The target was an AsnC family protein from Weeksellaceae.

Target sequence: MKSLDKLDYKILNILQEDNTIAIKDLAERIGLSFTPTYERVKSLKNNGIIKKYVAIVDREKVGYELVAYCNVTIKNKSVEILRDFEEKLNKCPEIVEVVSVSGVYDYMIKIVTKNIKEYNDFVEKTFTNYPHIGDYHSSIVLCTVKEETKIFL

Starting binder sequence: GEDDAAVRRVTAHAERMPIEELEKFIAYVELILALLKKEQAQARERARRDPDEDYDEDLARIHDAIQTESQRIMAEIIKRLKELLARKKREQQ

Predicted complex (target, then binder):
């Protein structure tokens, strides 16, 4: 795989802000003609450097007022039990991110719900009632200071 | 400390809120404190009712201390927000 050059990074920075830009306009901004710009974008997508295009929704405007980060431990950390828990989490539409973390917790889980009642219901369904649950601790977002999807290149 | 960084950050954010918005924010933070208290109570009940061989008593004590400190910080936030609300209401008069 060829390494990315300065123009590839410029394309990635622009597309991370607005992926609806026409190739003609993108080409103008990076100083190339249409065809080499098109080929660079196609290559970035075909090589998996651009993973997918998505809309970013303003959660509050669609009634999702609560964001939580929940730290969780699992009793009995066999491969089968950890895999079972991860499969359960992957089916939860309330969960937007699950990561295995260093430190005393096994997972950090980002959850988005409409309100605290829905969050409580989710926690009881998913953590409290899980047979191998250890401890869990909810950190509820009070205010968002910064929220970005882009990687500054 | 009495002026935790989290307390200062939340109070500074709330300073710009109109009175009605600040009242709603205080109610929301009170609901969060109630949730944290419920989680700690449930954790303590699980430890009392059904201990087993895999239970890590030292880890449980650490989690309980974290939950206690989180509640103390949230209570301080509520106190500061209520003081801010009272000040804003006086300035309105």
């Amino acid at each position: 795989m060829k390494s990315l050059d300065k123009l590839d990074y410029k394309i990635l920075n622009i597309l991370q802000e607005d992926n609806t830009i026409a190739i003609k306009d993108l080409a103008e901004r990076i100083g190339l003609s249409f065809t080499p710009t098109y080929e660079r974008v196609k290559s970035l997508k075909n090589n998996g450097i651009i993973k997918k295009y998505v809309a970013i929704v303003d959660r509050e405007k669609v009634g999702y007022e609560l964001v939580a980060y929940c730290n969780v431990t699992i009793k009995n950390k066999s491969v089968e039990i950890l895999r079972d828990f991860e499969e359960k989490l992957n089916k939860c539409p309330e969960i937007v991110e699950v990561v295995s973390v260093s430190g005393v917790y096994d997972y950090m889980i980002k959850i988005v719900t409409k309100n605290i009642k829905e969050y409580n219901d989710f926690v009881e369904k998913t953590f409290t009632n899980y047979p191998h649950i250890g401890d869990y601790h909810s950190s509820i977002v009070l205010c968002t200071v910064k929220e970005e999807t882009k990687i500054f290149l | 400390g009495e002026d935790d960084a989290a307390v200062r950050r939340v109070t500074a954010h709330a300073e710009r809120m109109p009175i009605e918005e600040l009242e709603k924010f205080i109610a929301y933070v009170e609901l969060i404190l109630a949730l944290l208290k419920k989680e700690q109570a449930q954790a303590r009940e699980r430890a009392r009712r059904d201990p087993d061989e895999d239970y890590d008593e030292d880890l449980a004590r650490i989690h309980d201390a974290i939950q206690t400190e989180s509640q103390r910080i949230m209570a301080e936030i509520i106190k500061r927000l209520k003081e801010l609300l009272a000040r804003k209401k006086r300035e309105q008069q």

All the structures and outcomes described here are model predictions, and none was measured in an experiment.

Under Q42R+M74A, predicted binding to the target was essentially unaffected. Gln42, on the binder's second helix, had only grazed target Tyr136, whereas arginine formed a salt bridge with target Glu124. Binder Lys38 lost its own bridge to that glutamate, so one charge pair apparently just replaced another. On the third helix, alanine gave up the packing of Met74 against target Leu142. The starting design remained the reference.

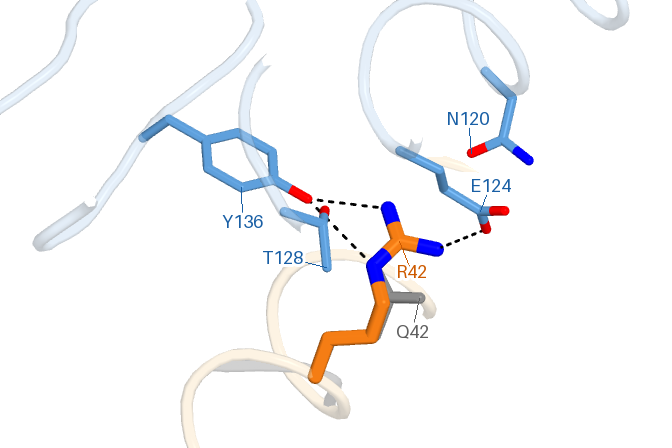
Q42R is shown near target Glu124 and Tyr136, with the old side chain gray, the new one orange and target residues blue. These views use one predicted model apiece and draw its polar contacts as dashes; the discussion ignores those that don't recur across predictions.

Next came L36M, and predicted affinity worsened. Leu36, on the second helix, had lain at the edge of the contact with target His137 and Ser138. The variant could not be placed on the target with confidence, so there were no new contacts to interpret, and the old ones did not explain the loss. It was dropped.

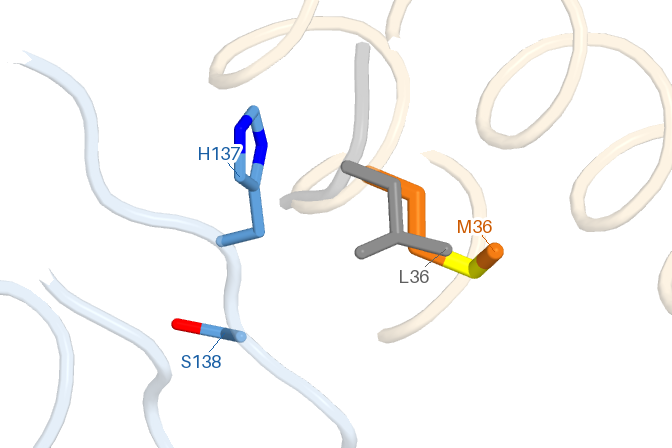
L36M is shown with target His137 and Ser138.

With H63N, the modelled association seemed to hold. His63, on the third helix, had packed against target Thr73, Tyr105 and Asp135 and hydrogen-bonded to the aspartate. The smaller asparagine reached only Tyr105, with which it made a hydrogen bond. Binder Arg46 picked up a salt bridge to Asp135, perhaps compensating, while binder Ile66 left target His137. The reference was unchanged.

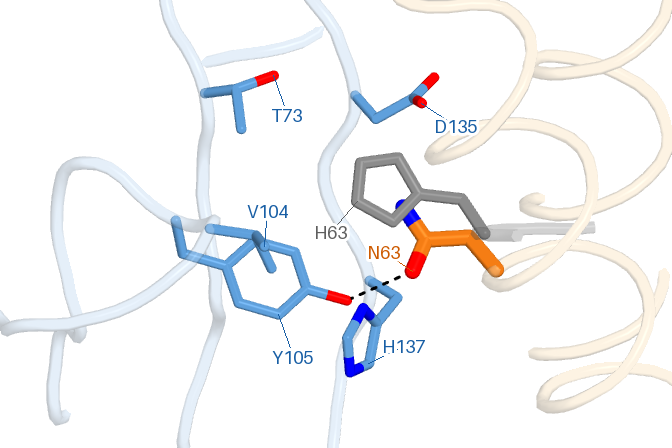
H63N is shown among target Thr73, Tyr105 and Asp135.

Under E39R+I77T, predicted binding was far worse. Glu39, on the second helix, had packed against target Tyr136 and Ser138 and hydrogen-bonded to both the backbone and the side chain of that serine. Arginine is longer, oppositely charged and unable to accept hydrogen bonds as a carboxylate does. Ile77, on the third helix, had merely brushed target Leu142. No reliable binding mode emerged, and neither substitution was kept.

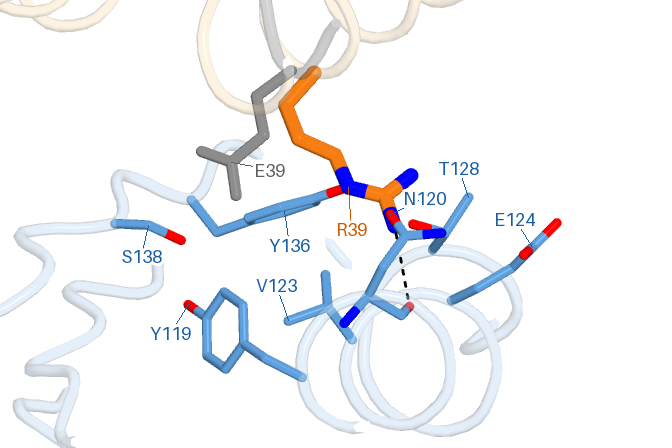
E39R is shown with target residues including Tyr119, Tyr136 and Ser138.

For E39R+A60L, predicted affinity fell sharply, and the binder's placement was again uncertain. Ala60, on the third helix, had made only glancing contact with target Asp135. Although E39R was never tested alone, it was common to both of these variants, making the loss of the glutamate's hydrogen bonds to target Ser138 the likeliest cause. This pair was also discarded.

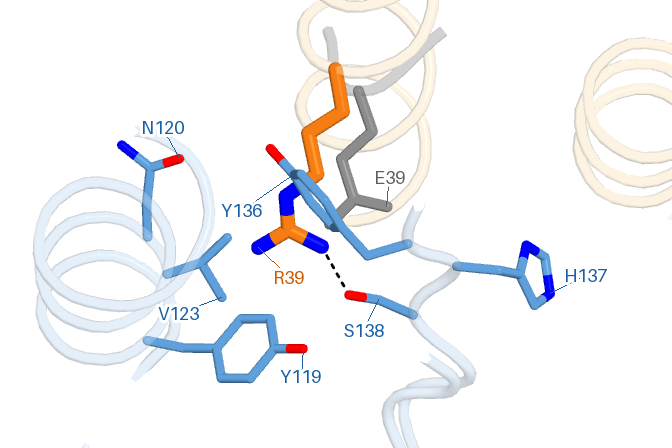
E39R is shown beside target Tyr136, His137 and Ser138.

With A60K+I66Q, the computed association appeared much the same. Lysine at binder position 60 stayed as peripheral to target Asp135 as alanine had been. Further along the third helix, glutamine traded the packing of Ile66 on target His137 for a hydrogen bond to target Tyr105. Salt bridges also appeared from binder Arg46 to Asp135 and from binder Asp50 to target Lys75, but the extra polar contacts brought no net gain, and the reference stood.

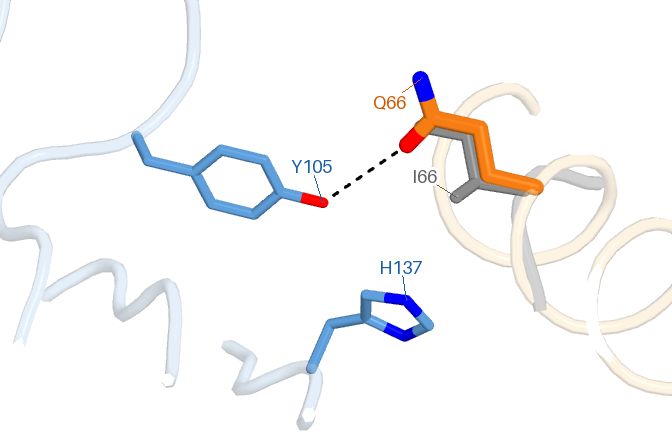
I66Q is shown with target Tyr105 and His137.

Under H63R, binding was predicted to be better. Arginine preserved the histidine's packing against target Thr73, Tyr105 and Asp135, formed a salt bridge with the aspartate, and reached target Val104, hydrogen-bonding to its backbone. A long side chain ending in a positively charged donor plausibly suited a site offering both a carboxylate and a backbone carbonyl. Binder Glu39 also gained contact with target His137, although binder Leu59 and Ile66 lost their packing on Val104 and His137, respectively. This variant became the reference.

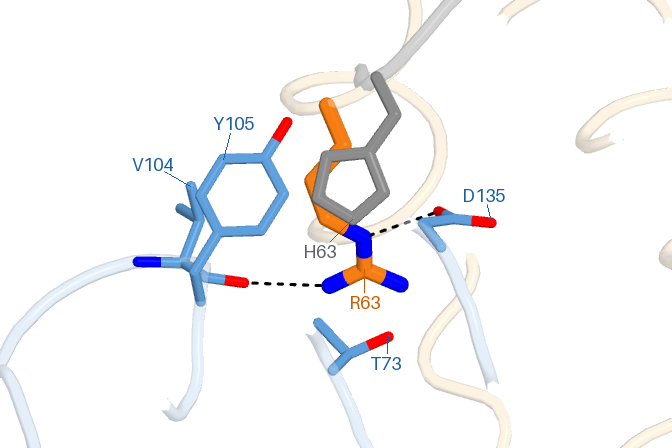
H63R is shown among target Thr73, Val104, Tyr105 and Asp135.

L31E+I66P followed, and predicted affinity declined. Glutamate on the second helix still lay against target Ile116, as Leu31 had, but put a charge beside a hydrophobic side chain. Proline, which lacks the amide hydrogen that a helix needs, lost the light contacts of Ile66 with target Val104, Tyr105 and His137. Binder Arg63 also left target Thr73, and the binder's loop released target Lys75. Either substitution could have been responsible, and both were dropped.

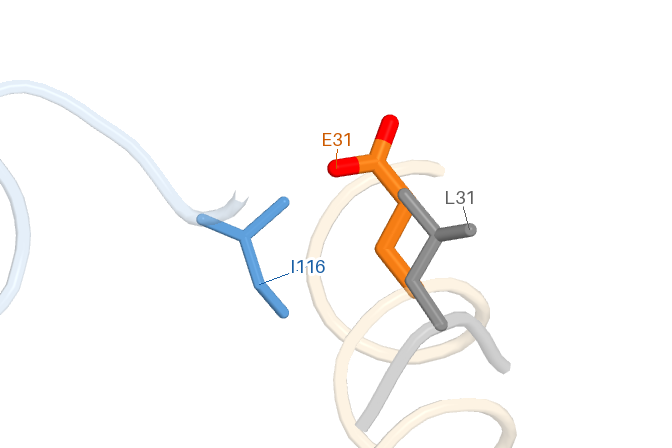
L31E is shown against target Ile116.

With D54N+I66P, the modelled association deteriorated greatly. Asp54, in the loop between the second and third helices, had only skimmed target Asn76, and neither Asn54 nor Pro66 held any steady contact. Once again binder Arg63 lost target Thr73, and binder Asp50 lost its backbone hydrogen bond to target Lys75. The recurrence suggested that proline disturbed the third helix and the adjoining loop, though removing the aspartate's charge may have contributed. The reference was retained.

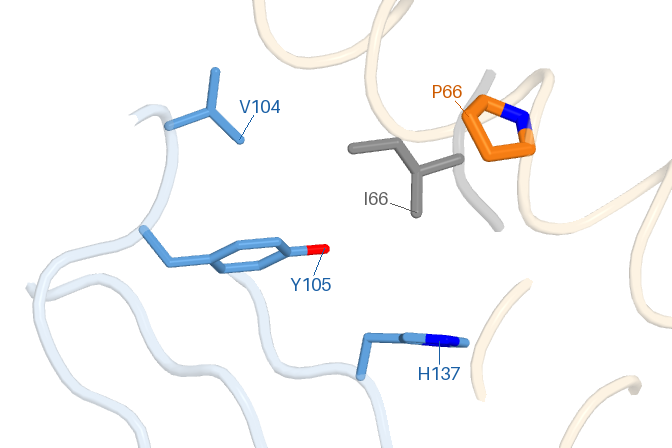
I66P is shown near target Val104, Tyr105 and His137.

Under H13Y, predicted binding was about the same. Tyrosine on the first helix packed against target Cys143 just as histidine had, so either ring seemed adequate there. Elsewhere, binder Arg46 settled against target Ile133 and Tyr136, and binder Asp52 hydrogen-bonded to the backbone of target Asn76, without evident benefit. His13 was kept.

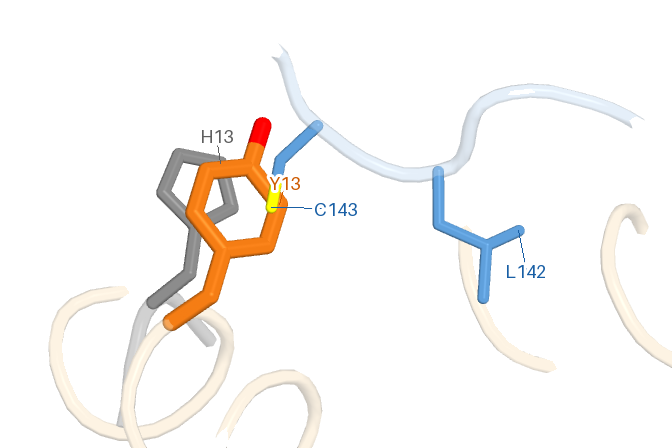
H13Y is shown with target Leu142 and Cys143.

For Y28F+I32V, both on the second helix, predicted affinity improved. Tyr28 had sat loosely by target Leu66, Ile116, Ile140 and Val141, whereas phenylalanine packed against the first three. The smaller Val32 maintained the isoleucine's contact with Ile140, and binder Ile66 returned to target His137. Removing the hydroxyl probably let the ring settle into this hydrophobic patch, perhaps helped by the room valine left, but their contributions were not separated. Both entered the reference alongside H63R.

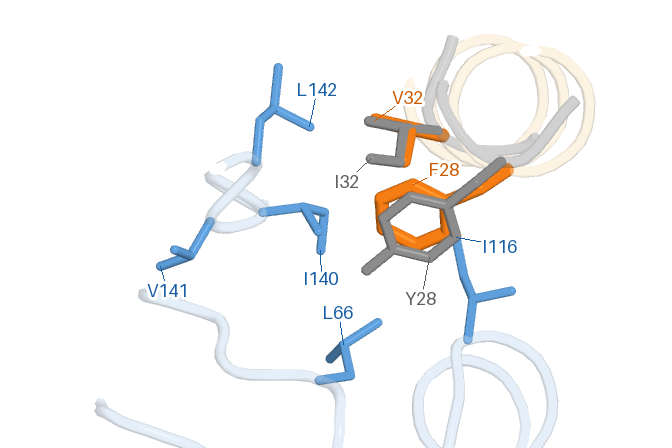
Y28F+I32V is shown against target Leu66, Ile116 and Ile140.

With R63V+Q67R, the computed association seemed to weaken. Valine at binder position 63 scarcely reached target Tyr105, forfeiting the arginine's packing, its salt bridge to target Asp135 and its hydrogen bond to the Val104 backbone. One turn along, Arg67 kept the glutamine's hydrogen bond to the backbone of target Tyr136 and its packing on His137, but lost the hydrogen bond to that histidine. Binder Arg67 and Arg46 both paired with Asp135, while binder Phe28 slipped off target Leu66 and Ile140. Neutralizing the aspartate from elsewhere was apparently not enough, and the pair was set aside.

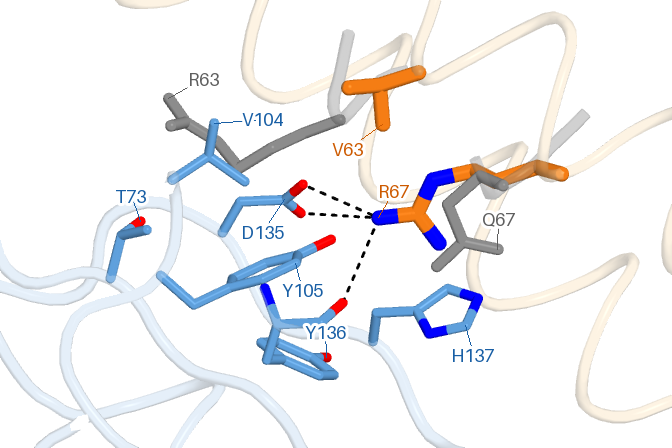
R63V+Q67R is shown with target Val104, Tyr105, Asp135, Tyr136 and His137.

Under L35F, predicted binding was worse. Leu35, on the second helix, had packed against target Tyr119 and Ile140. Phenylalanine kept Tyr119 and reached Ile116 and Asn120, but left Ile140, and binder Phe28 lost its packing on target Leu66, Ile116 and Ile140. The bulkier ring seemed to make its contacts at the expense of its neighbor two turns away, so leucine stayed.

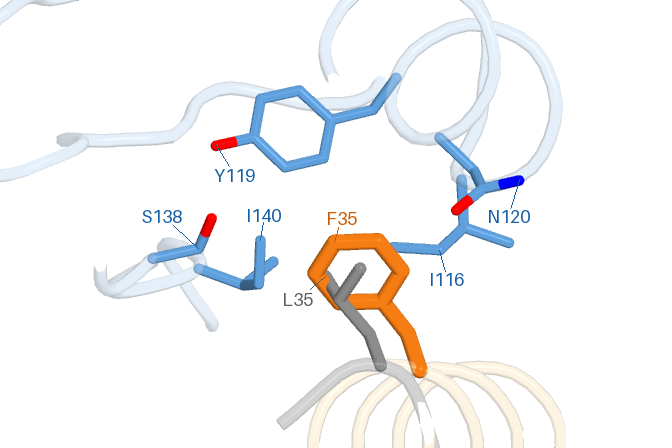
L35F is shown among target Ile116, Tyr119, Asn120 and Ile140.

Then came V32T+L59A, and predicted affinity was maintained. Threonine, similar in shape to valine, still packed on target Ile140 despite its hydroxyl. On the third helix, Ala59 rested against target Val104, which leucine had only grazed. Binder Ile62 joined that contact as binder Ile66 left target His137. The substitutions were tolerated together but not carried forward.

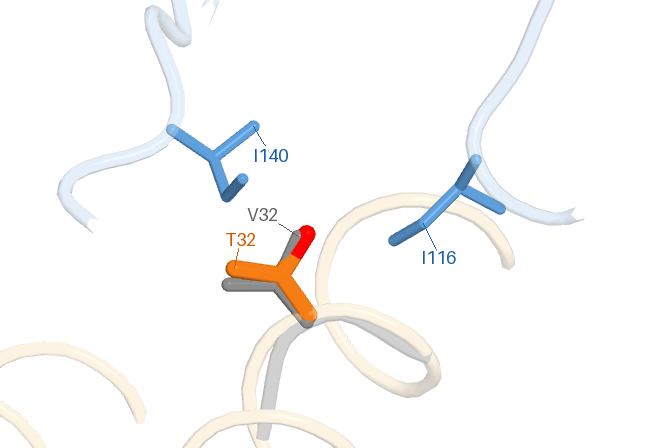
V32T is shown with target Ile116 and Ile140.

With F25Y+D52G, the modelled association appeared to improve. Phe25, on the second helix, had hardly met target Leu142, whereas tyrosine hydrogen-bonded to its backbone. In the binder's loop, glycine gave up the packing of Asp52 against target Lys75, but the neighboring Glu53 and Asp54 gained hydrogen bonds to target Asn76. Binder Arg9 also came against target Cys143. The new hydroxyl, a more flexible loop or both could have accounted for the gain, and the pair joined the reference.

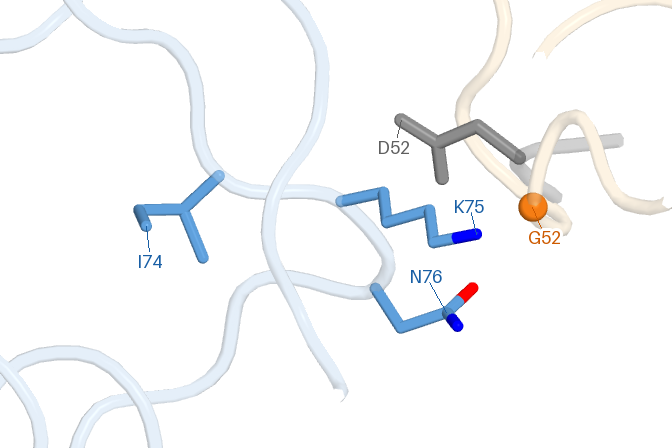
D52G is shown near target Ile74, Lys75 and Asn76.

Under L35F+I66P, predicted binding was much worse. This time binder Phe35 touched target Ile140 as well as Ile116, Tyr119 and Asn120, yet binder Phe28 again lost Ile116 and Ile140. Pro66 abandoned the isoleucine's packing on target His137, and binder Gln42 lost a hydrogen bond to target Tyr136, while binder Arg46 gained one. Crowding on the second helix probably compounded distortion of the third, and neither substitution was kept.

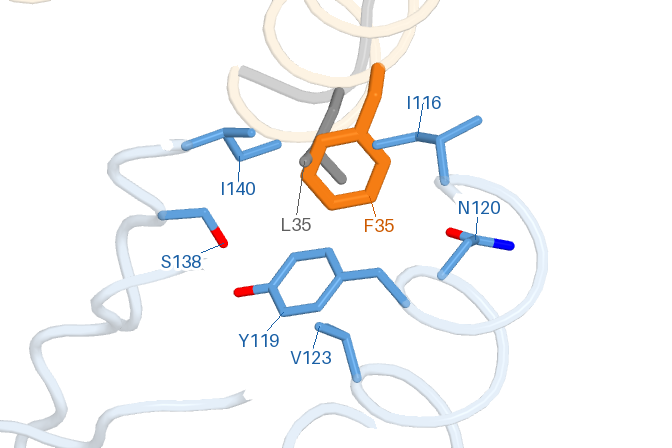
L35F is shown with target Ile116, Tyr119, Asn120 and Ile140.

For A12I+I66P, predicted affinity dropped steeply. Position 12, on the first helix, had no steady target contact as either alanine or isoleucine, and Pro66 again left target His137. Losses spread across the interface, with binder Arg9, Phe28 and Glu53 parting from target Cys143, Ile140 and Asn76, respectively. Proline was never isolated, but every variant containing it had fared worse, which pointed to the helix disruption as the common cause. The reference stayed as it was.

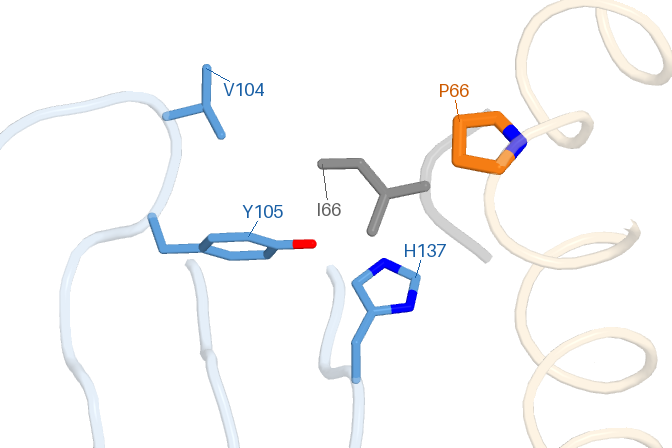
I66P is shown beside target Val104, Tyr105 and His137.

The best design overall carried F25Y+Y28F+I32V+D52G+H63R. It was predicted to bind far better than the starting design, with a confidently modelled interface.

Final binder sequence: GEDDAAVRRVTAHAERMPIEELEKYIAFVELVLALLKKEQAQARERARRDPGEDYDEDLARIRDAIQTESQRIMAEIIKRLKELLARKKREQQ

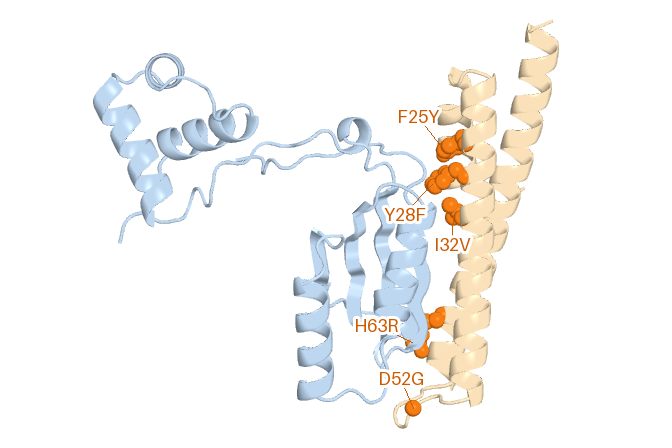
The final complex is shown with the target pale blue, the binder pale orange and the side chains that differ from the start as orange spheres.

Taken together, the predictions favored a closely fitted hydrophobic face on the binder's second helix, with Phe28, Leu31, Val32 and Leu35 covering target Leu66, Ile116, Tyr119 and Ile140. Beside it they favored well-placed polar groups, namely Glu39 accepting hydrogen bonds from target Ser138 and, on the third helix, Arg63 spanning target Asp135 and the Val104 backbone, with Gln67 bonded to target His137. At the margins, the preferred design had a tyrosine at binder position 25 reaching the backbone of target Leu142, and a glycine at 52 in a loop that engaged target Lys75, Asn76 and Lys77. Binder positions 13, 32 and 59 allowed some latitude, as did 66, which tolerated glutamine.

The predictions argued against phenylalanine at binder position 35 and methionine at 36. From paired substitutions, they also argued against arginine at 39, proline at 66 and, less certainly, valine at 63 or a negative charge at 31. Extra salt bridges or bulk did not in themselves improve predicted binding, and the substitutions that were favored added contacts while leaving the hydrophobic face and the hydrogen bonds to target Ser138 in place.